# Reshaping an antibody interface with a HicA toxin

A glutamate projected from the target's first helix, its negative charge flanked by basic side chains on one side and nonpolar ones on the other. It marked the middle of an antibody's modelled binding site on a bacterial addiction module toxin of the HicA family. All structures and outcomes here came from computation, and no affinity was measured.

Target sequence: MAGYLRELKRLLTEAGCEYIRPGKGDHEIWRSPISNRHFTVDSGTKSRHTANETLKQAGLPKAF

Starting antibody Fv: VH: EVQLVESGGGVVQPGGSLRLSCAASGFNFNYRAMSWIRQAPGKGLEWVSGIYLNDYLIYYRDSVKGRFTISRDNSRKTLYLQMNSLRAEDTAVYYCARLFYPYEDEGEEDYWGQGTTVTVSS VL: DIVMTQTPLSLPVTPGEPASISCRSNQDLTLESGNTKLEWYLQKPGQSPRLLIYKVSNRFSGVPDRFSGSGAGTDFTLRISRVEAEDVGVYYCMQKHNFPHTFGQGTKVDIK

Numbering runs sequentially along each chain. Antibody residues are marked VH or VL, and all others, such as that glutamate, E14, belong to the target. Each design was made from and compared with the best so far, called the parent.

## Design 1

VH R32->Q, VH Y103->Q and VL L31->S together ranked worse. In CDR-H1, VH Q32 hydrogen-bonded to R10 but gave up the arginine's salt bridge to E14, which VH R98 took over. In CDR-H3, VH Q103 bonded to the helix backbone, losing the tyrosine's contacts with Y19, E28 and W30. In CDR-L1, VL S31 traded packing on E18 for a hydrogen bond. The new polar contacts apparently did not repay the lost packing.

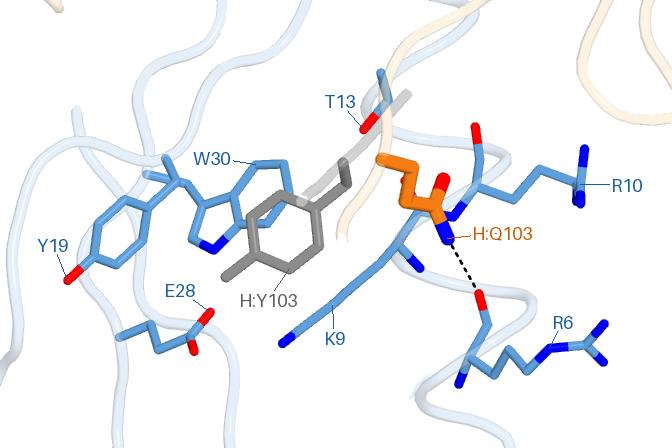
VH Y103->Q is shown with the old side chain in gray, the new one in orange, and target residues including R6, K9, R10 and Y19 in blue. Throughout, dashed lines are the polar contacts of just the one model drawn; a bond that most other predictions lack is treated as absent in the text.

## Design 2

With VH Y56->W, VH L57->I and VH Y101->N, the modelled interface deteriorated sharply. In the parent, VH Y56 and VH L57 of CDR-H2 had covered a nonpolar patch of A15, I34, L60 and P61, while VH Y101 lay against E14. The variant could not be placed reliably, so its contacts offered no explanation.

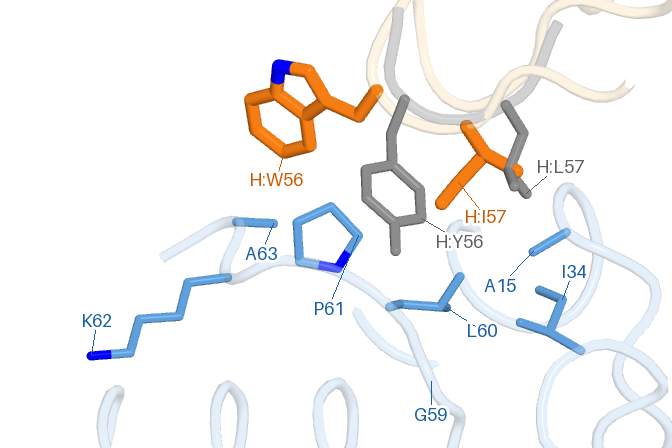
VH Y56->W and VH L57->I are shown with target A15, I34, L60 and P61.

## Design 3

The combination of VH Y52->I, VH Y101->F, VH Y103->F and VH D105->G was predicted to improve binding. VH I52 settled against E14 and A15, where tyrosine had only grazed E14. VH F101 added T13 to its packing on E14, and VH F103 left Y19, E28 and W30 to lie along R6, K9 and R10. Neither residue at VH 105 made a lasting contact.

Long charged side chains have hydrocarbon stems that can support a nonpolar ring, which may explain the fit. All four substitutions passed into the new parent.

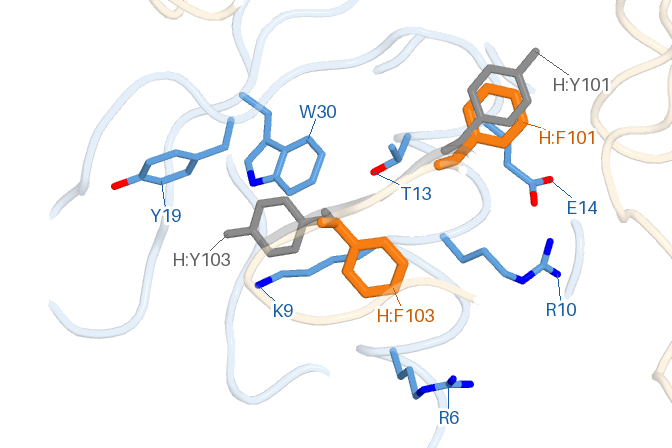
VH Y103->F and VH Y101->F are shown with target R6, K9, R10, T13 and E14.

## Design 4

VH Y56->F with VH F103->Y left the ranking essentially unchanged. VH 56 lost a hydrogen bond to the G59 backbone, VH 103 gained one to R6, and both rings kept their packing. Either the hydroxyls mattered little or their effects cancelled. The parent was kept.

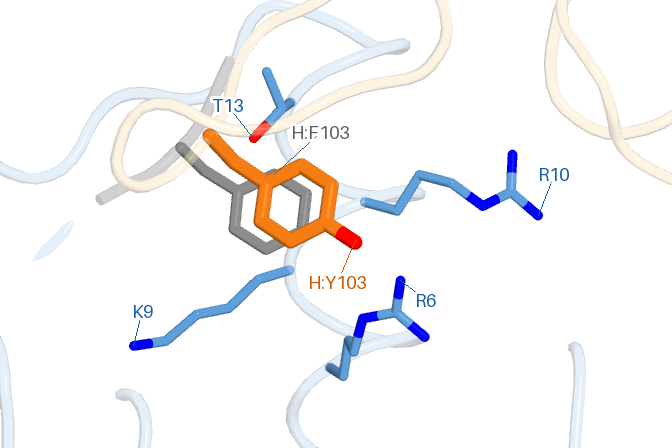
VH F103->Y is shown with target R6, K9, R10 and T13.

## Design 5

After VH Y56->F, VH F101->W and VH E106->G, the modelled interface improved. VH F56 still covered L60 and P61, and VH W101 still covered T13 and E14. VH G106 gave up a salt bridge to R6, but the backbone of VH G105 now hydrogen-bonded to that arginine. A more flexible CDR-H3 may have fitted the helix better, although no substitution was tested alone. This design became the parent.

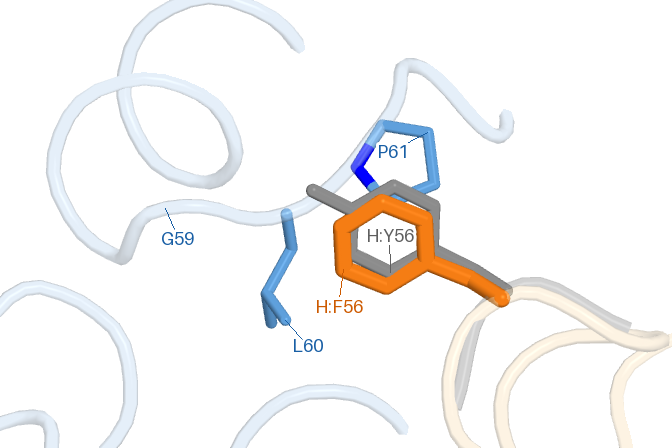
VH Y56->F is shown with target G59, L60 and P61.

## Design 6

VH Y31->S, VH R32->H, VH F103->Y and VH G107->D had no clear net effect on predicted binding. VH S31 exchanged packing on L11 and A63 for a hydrogen bond to R10. VH H32 stayed against R10, shedding both the like-charge clash there and the salt bridge to E14. VH Y103 packed as before, and VH D107 paired with R6. Gains and losses seemed to balance, and the parent stayed.

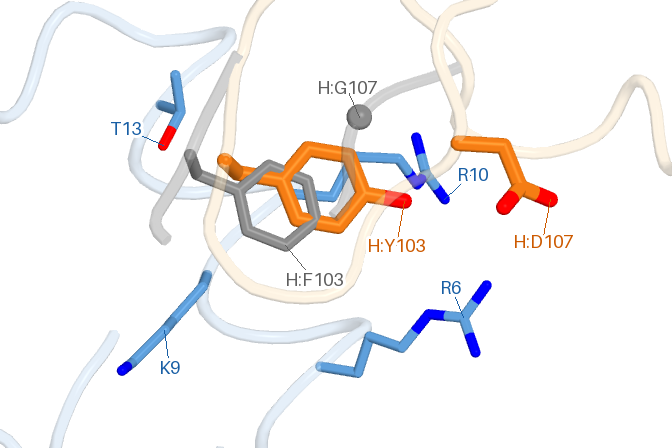
VH F103->Y and VH G107->D are shown with target R6, K9, R10 and T13.

## Design 7

A design carrying VH R32->L, VH G106->K and VL L31->I was far less likely to bind, by the model. VH L32 still touched R10, with VH R98 inheriting the E14 salt bridge, and VL I31 still touched E18. VH K106 found no stable partner, and the bond from VH G105 to R6 disappeared. Since design 6 had tolerated losing VH R32, a positive lysine near the basic helix was a plausible contributor.

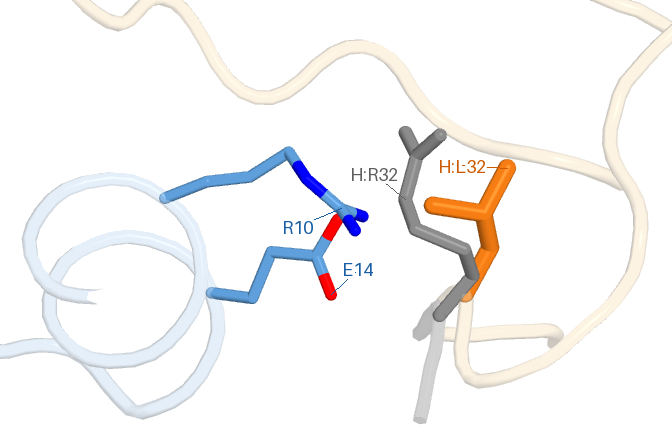
VH R32->L is shown with target R10 and E14.

## Design 8

For VH F56->G, VH F103->R, VH G105->D and VH G107->P, the predicted effect was strongly negative. Glycine at VH 56 removed the ring covering L60 and P61. VH R103 reached E14 but brought positive charge close to R6 and R10, while VH R32 lost its own pairing with E14. VH D105 touched R6 without the backbone bond, and VH P107 made no lasting contact. Lost packing and repulsion probably compounded each other.

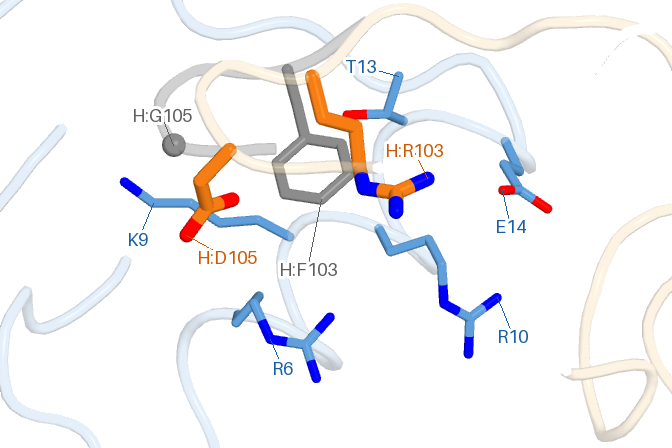
VH F103->R and VH G105->D are shown with target R6, R10 and E14.

## Design 9

VH A33->R with VL L31->V ranked far worse, and no dependable pose emerged. In the parent, VH A33 had sat against E14, hydrogen-bonding to it through the backbone, and VL L31 had rested on E18. Arginine may have been too bulky for such a close approach despite its complementary charge, but the valine's role could not be separated.

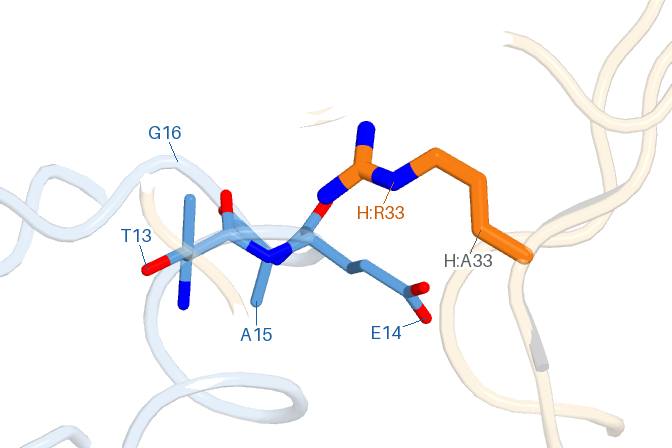
VH A33->R is shown with target T13, E14, A15 and G16, with the variant overlaid on the parent's pose.

## Design 10

VH L53->V and VH F56->N were predicted to impair binding. Both smaller side chains kept P61 but lost L60, and VH V53 also lost L11. New hydrogen bonds from VL N35 to E18 and VL K37 to the G16 backbone did not rescue the design, suggesting that the nonpolar patch needed fuller coverage.

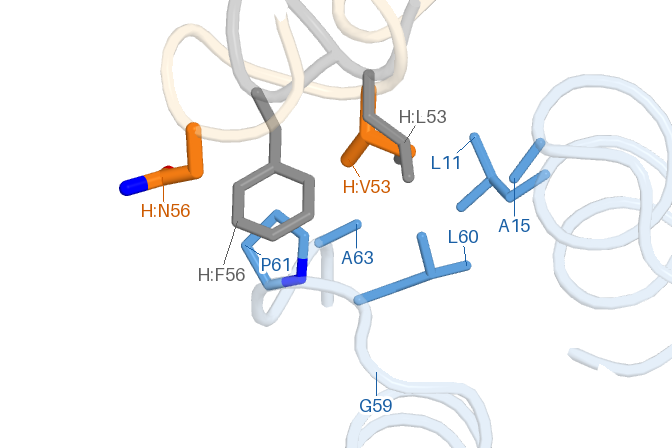
VH L53->V and VH F56->N are shown with target L11, L60 and P61.

## Design 11

The modelled interface deteriorated with VH L57->I, VH E108->D, VL L31->T and VL E32->D. VH I57 kept I34 but lost A15. VL D32 held the salt bridge to R31 while losing I20 and the hydrogen bond to H38. VH D108 preserved a pairing with R10, and VL T31 added a hydrogen bond to E18. Although conservative, the isoleucine and VL aspartate appeared to lack the reach of their predecessors.

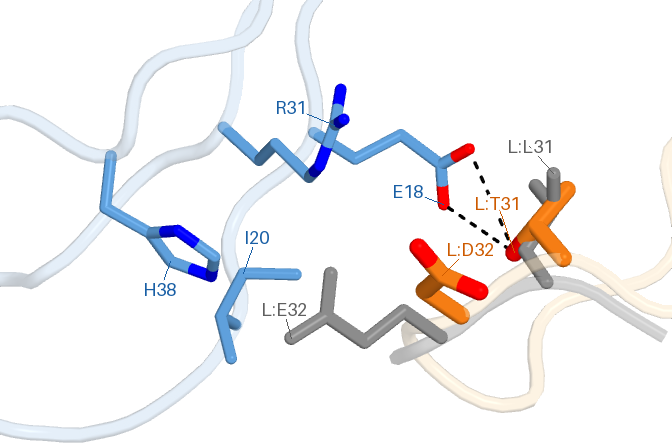
VL E32->D and VL L31->T are shown with target E18, I20, R31 and H38.

## Design 12

VH I52->Y and VH G106->E, both returns to starting residues, made binding much less likely in the model. VH Y52 lost the packing on A15 and only brushed E14. VH E106 did not recover its former salt bridge, and the VH G105 bond to R6 vanished. This supported the value of VH I52, VH G106 or both.

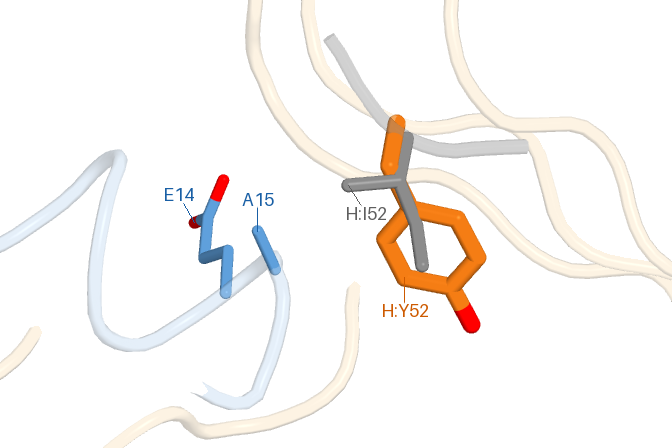
VH I52->Y is shown with target E14 and A15.

## Design 13

Combining VH L57->F and VL L31->F had a negative predicted effect. VH F57 kept I34 but shifted from A15 to L60, which VH F56 no longer touched. VL F31 packed on E18 as leucine had. The added ring in CDR-H2 seemingly competed with its neighbor for the same surface.

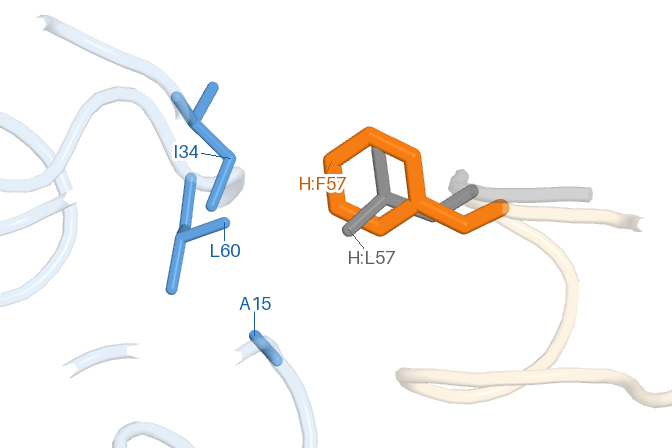
VH L57->F is shown with target A15, I34 and L60.

## Design 14

VH W101->Y, VH P102->Y and VH F103->D ranked about level with the parent, which was retained. VH Y101 kept E14 but lost T13, and VH Y102, like the proline, only skimmed T13. VH D103 formed a salt bridge with R6 while still touching K9, R10 and T13, and VH E104 moved away from the like-charged E28. Favorable charge may have compensated for the missing ring.

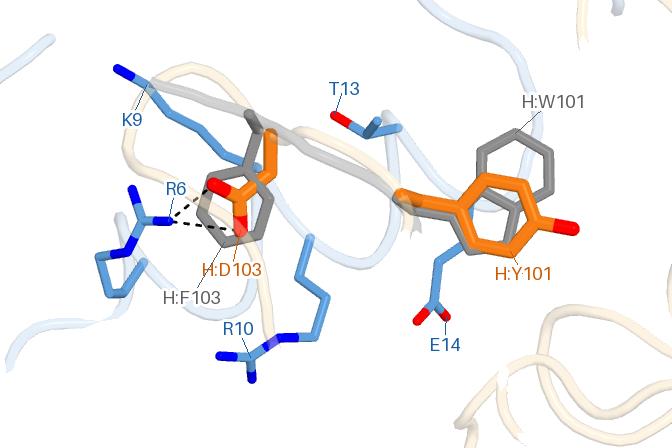
VH F103->D and VH W101->Y are shown with target R6, K9, R10, T13 and E14.

## Design 15

VH W101->F with VH G107->T ranked better, and both were kept. VH F101 covered T13 and E14 as tryptophan had, and VH T107, like glycine, only grazed R6. Elsewhere, VH R32 gained a salt bridge to E7 and VL S33 packed on E18, though VH R98 approached the like-charged R10. The substituted residues' own contacts did not explain the gain.

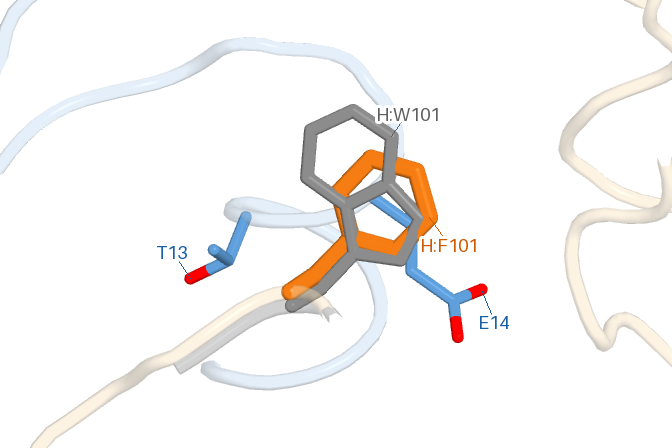
VH W101->F is shown with target T13 and E14.

## What the predictions favored

Design 15 was the best overall, with a confidently modelled interface, and ranked far above the start. It carried VH Y52->I, Y56->F, Y101->F, Y103->F, D105->G, E106->G and G107->T.

Final sequence: VH: EVQLVESGGGVVQPGGSLRLSCAASGFNFNYRAMSWIRQAPGKGLEWVSGIILNDFLIYYRDSVKGRFTISRDNSRKTLYLQMNSLRAEDTAVYYCARLFFPFEGGTEEDYWGQGTTVTVSS VL: DIVMTQTPLSLPVTPGEPASISCRSNQDLTLESGNTKLEWYLQKPGQSPRLLIYKVSNRFSGVPDRFSGSGAGTDFTLRISRVEAEDVGVYYCMQKHNFPHTFGQGTKVDIK

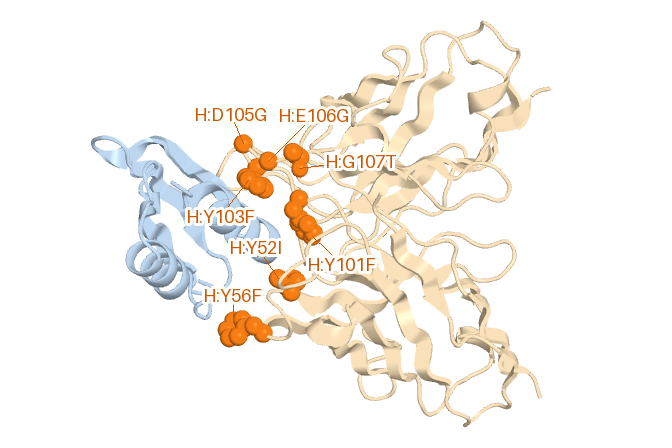
The final complex is shown with the target in pale blue, the antibody in pale orange, and side chains differing from the start as orange spheres.

Because substitutions came in groups, each positional preference remained an inference. Around E14, the predictions favored a small VH A33, a nonpolar VH I52 and a ring at VH 101. VH R32 supplied salt bridges but could be replaced in one combination. The patch of A15, I34, L60 and P61 suited leucines at VH 53 and VH 57 with an aromatic at VH 56.

Along R6, K9 and R10, the model preferred a ring at VH 103, with aspartate tolerated in one design, and glycines at VH 105 and VH 106. On the target's strands, it favored keeping VL L31 against E18 and the long acidic VL E32 reaching I20, R31 and H38.

The changes to avoid, by these predictions, were added positive charge facing the basic helix, bulk at VH 33, smaller side chains on the nonpolar patch, and reshaping VH L57.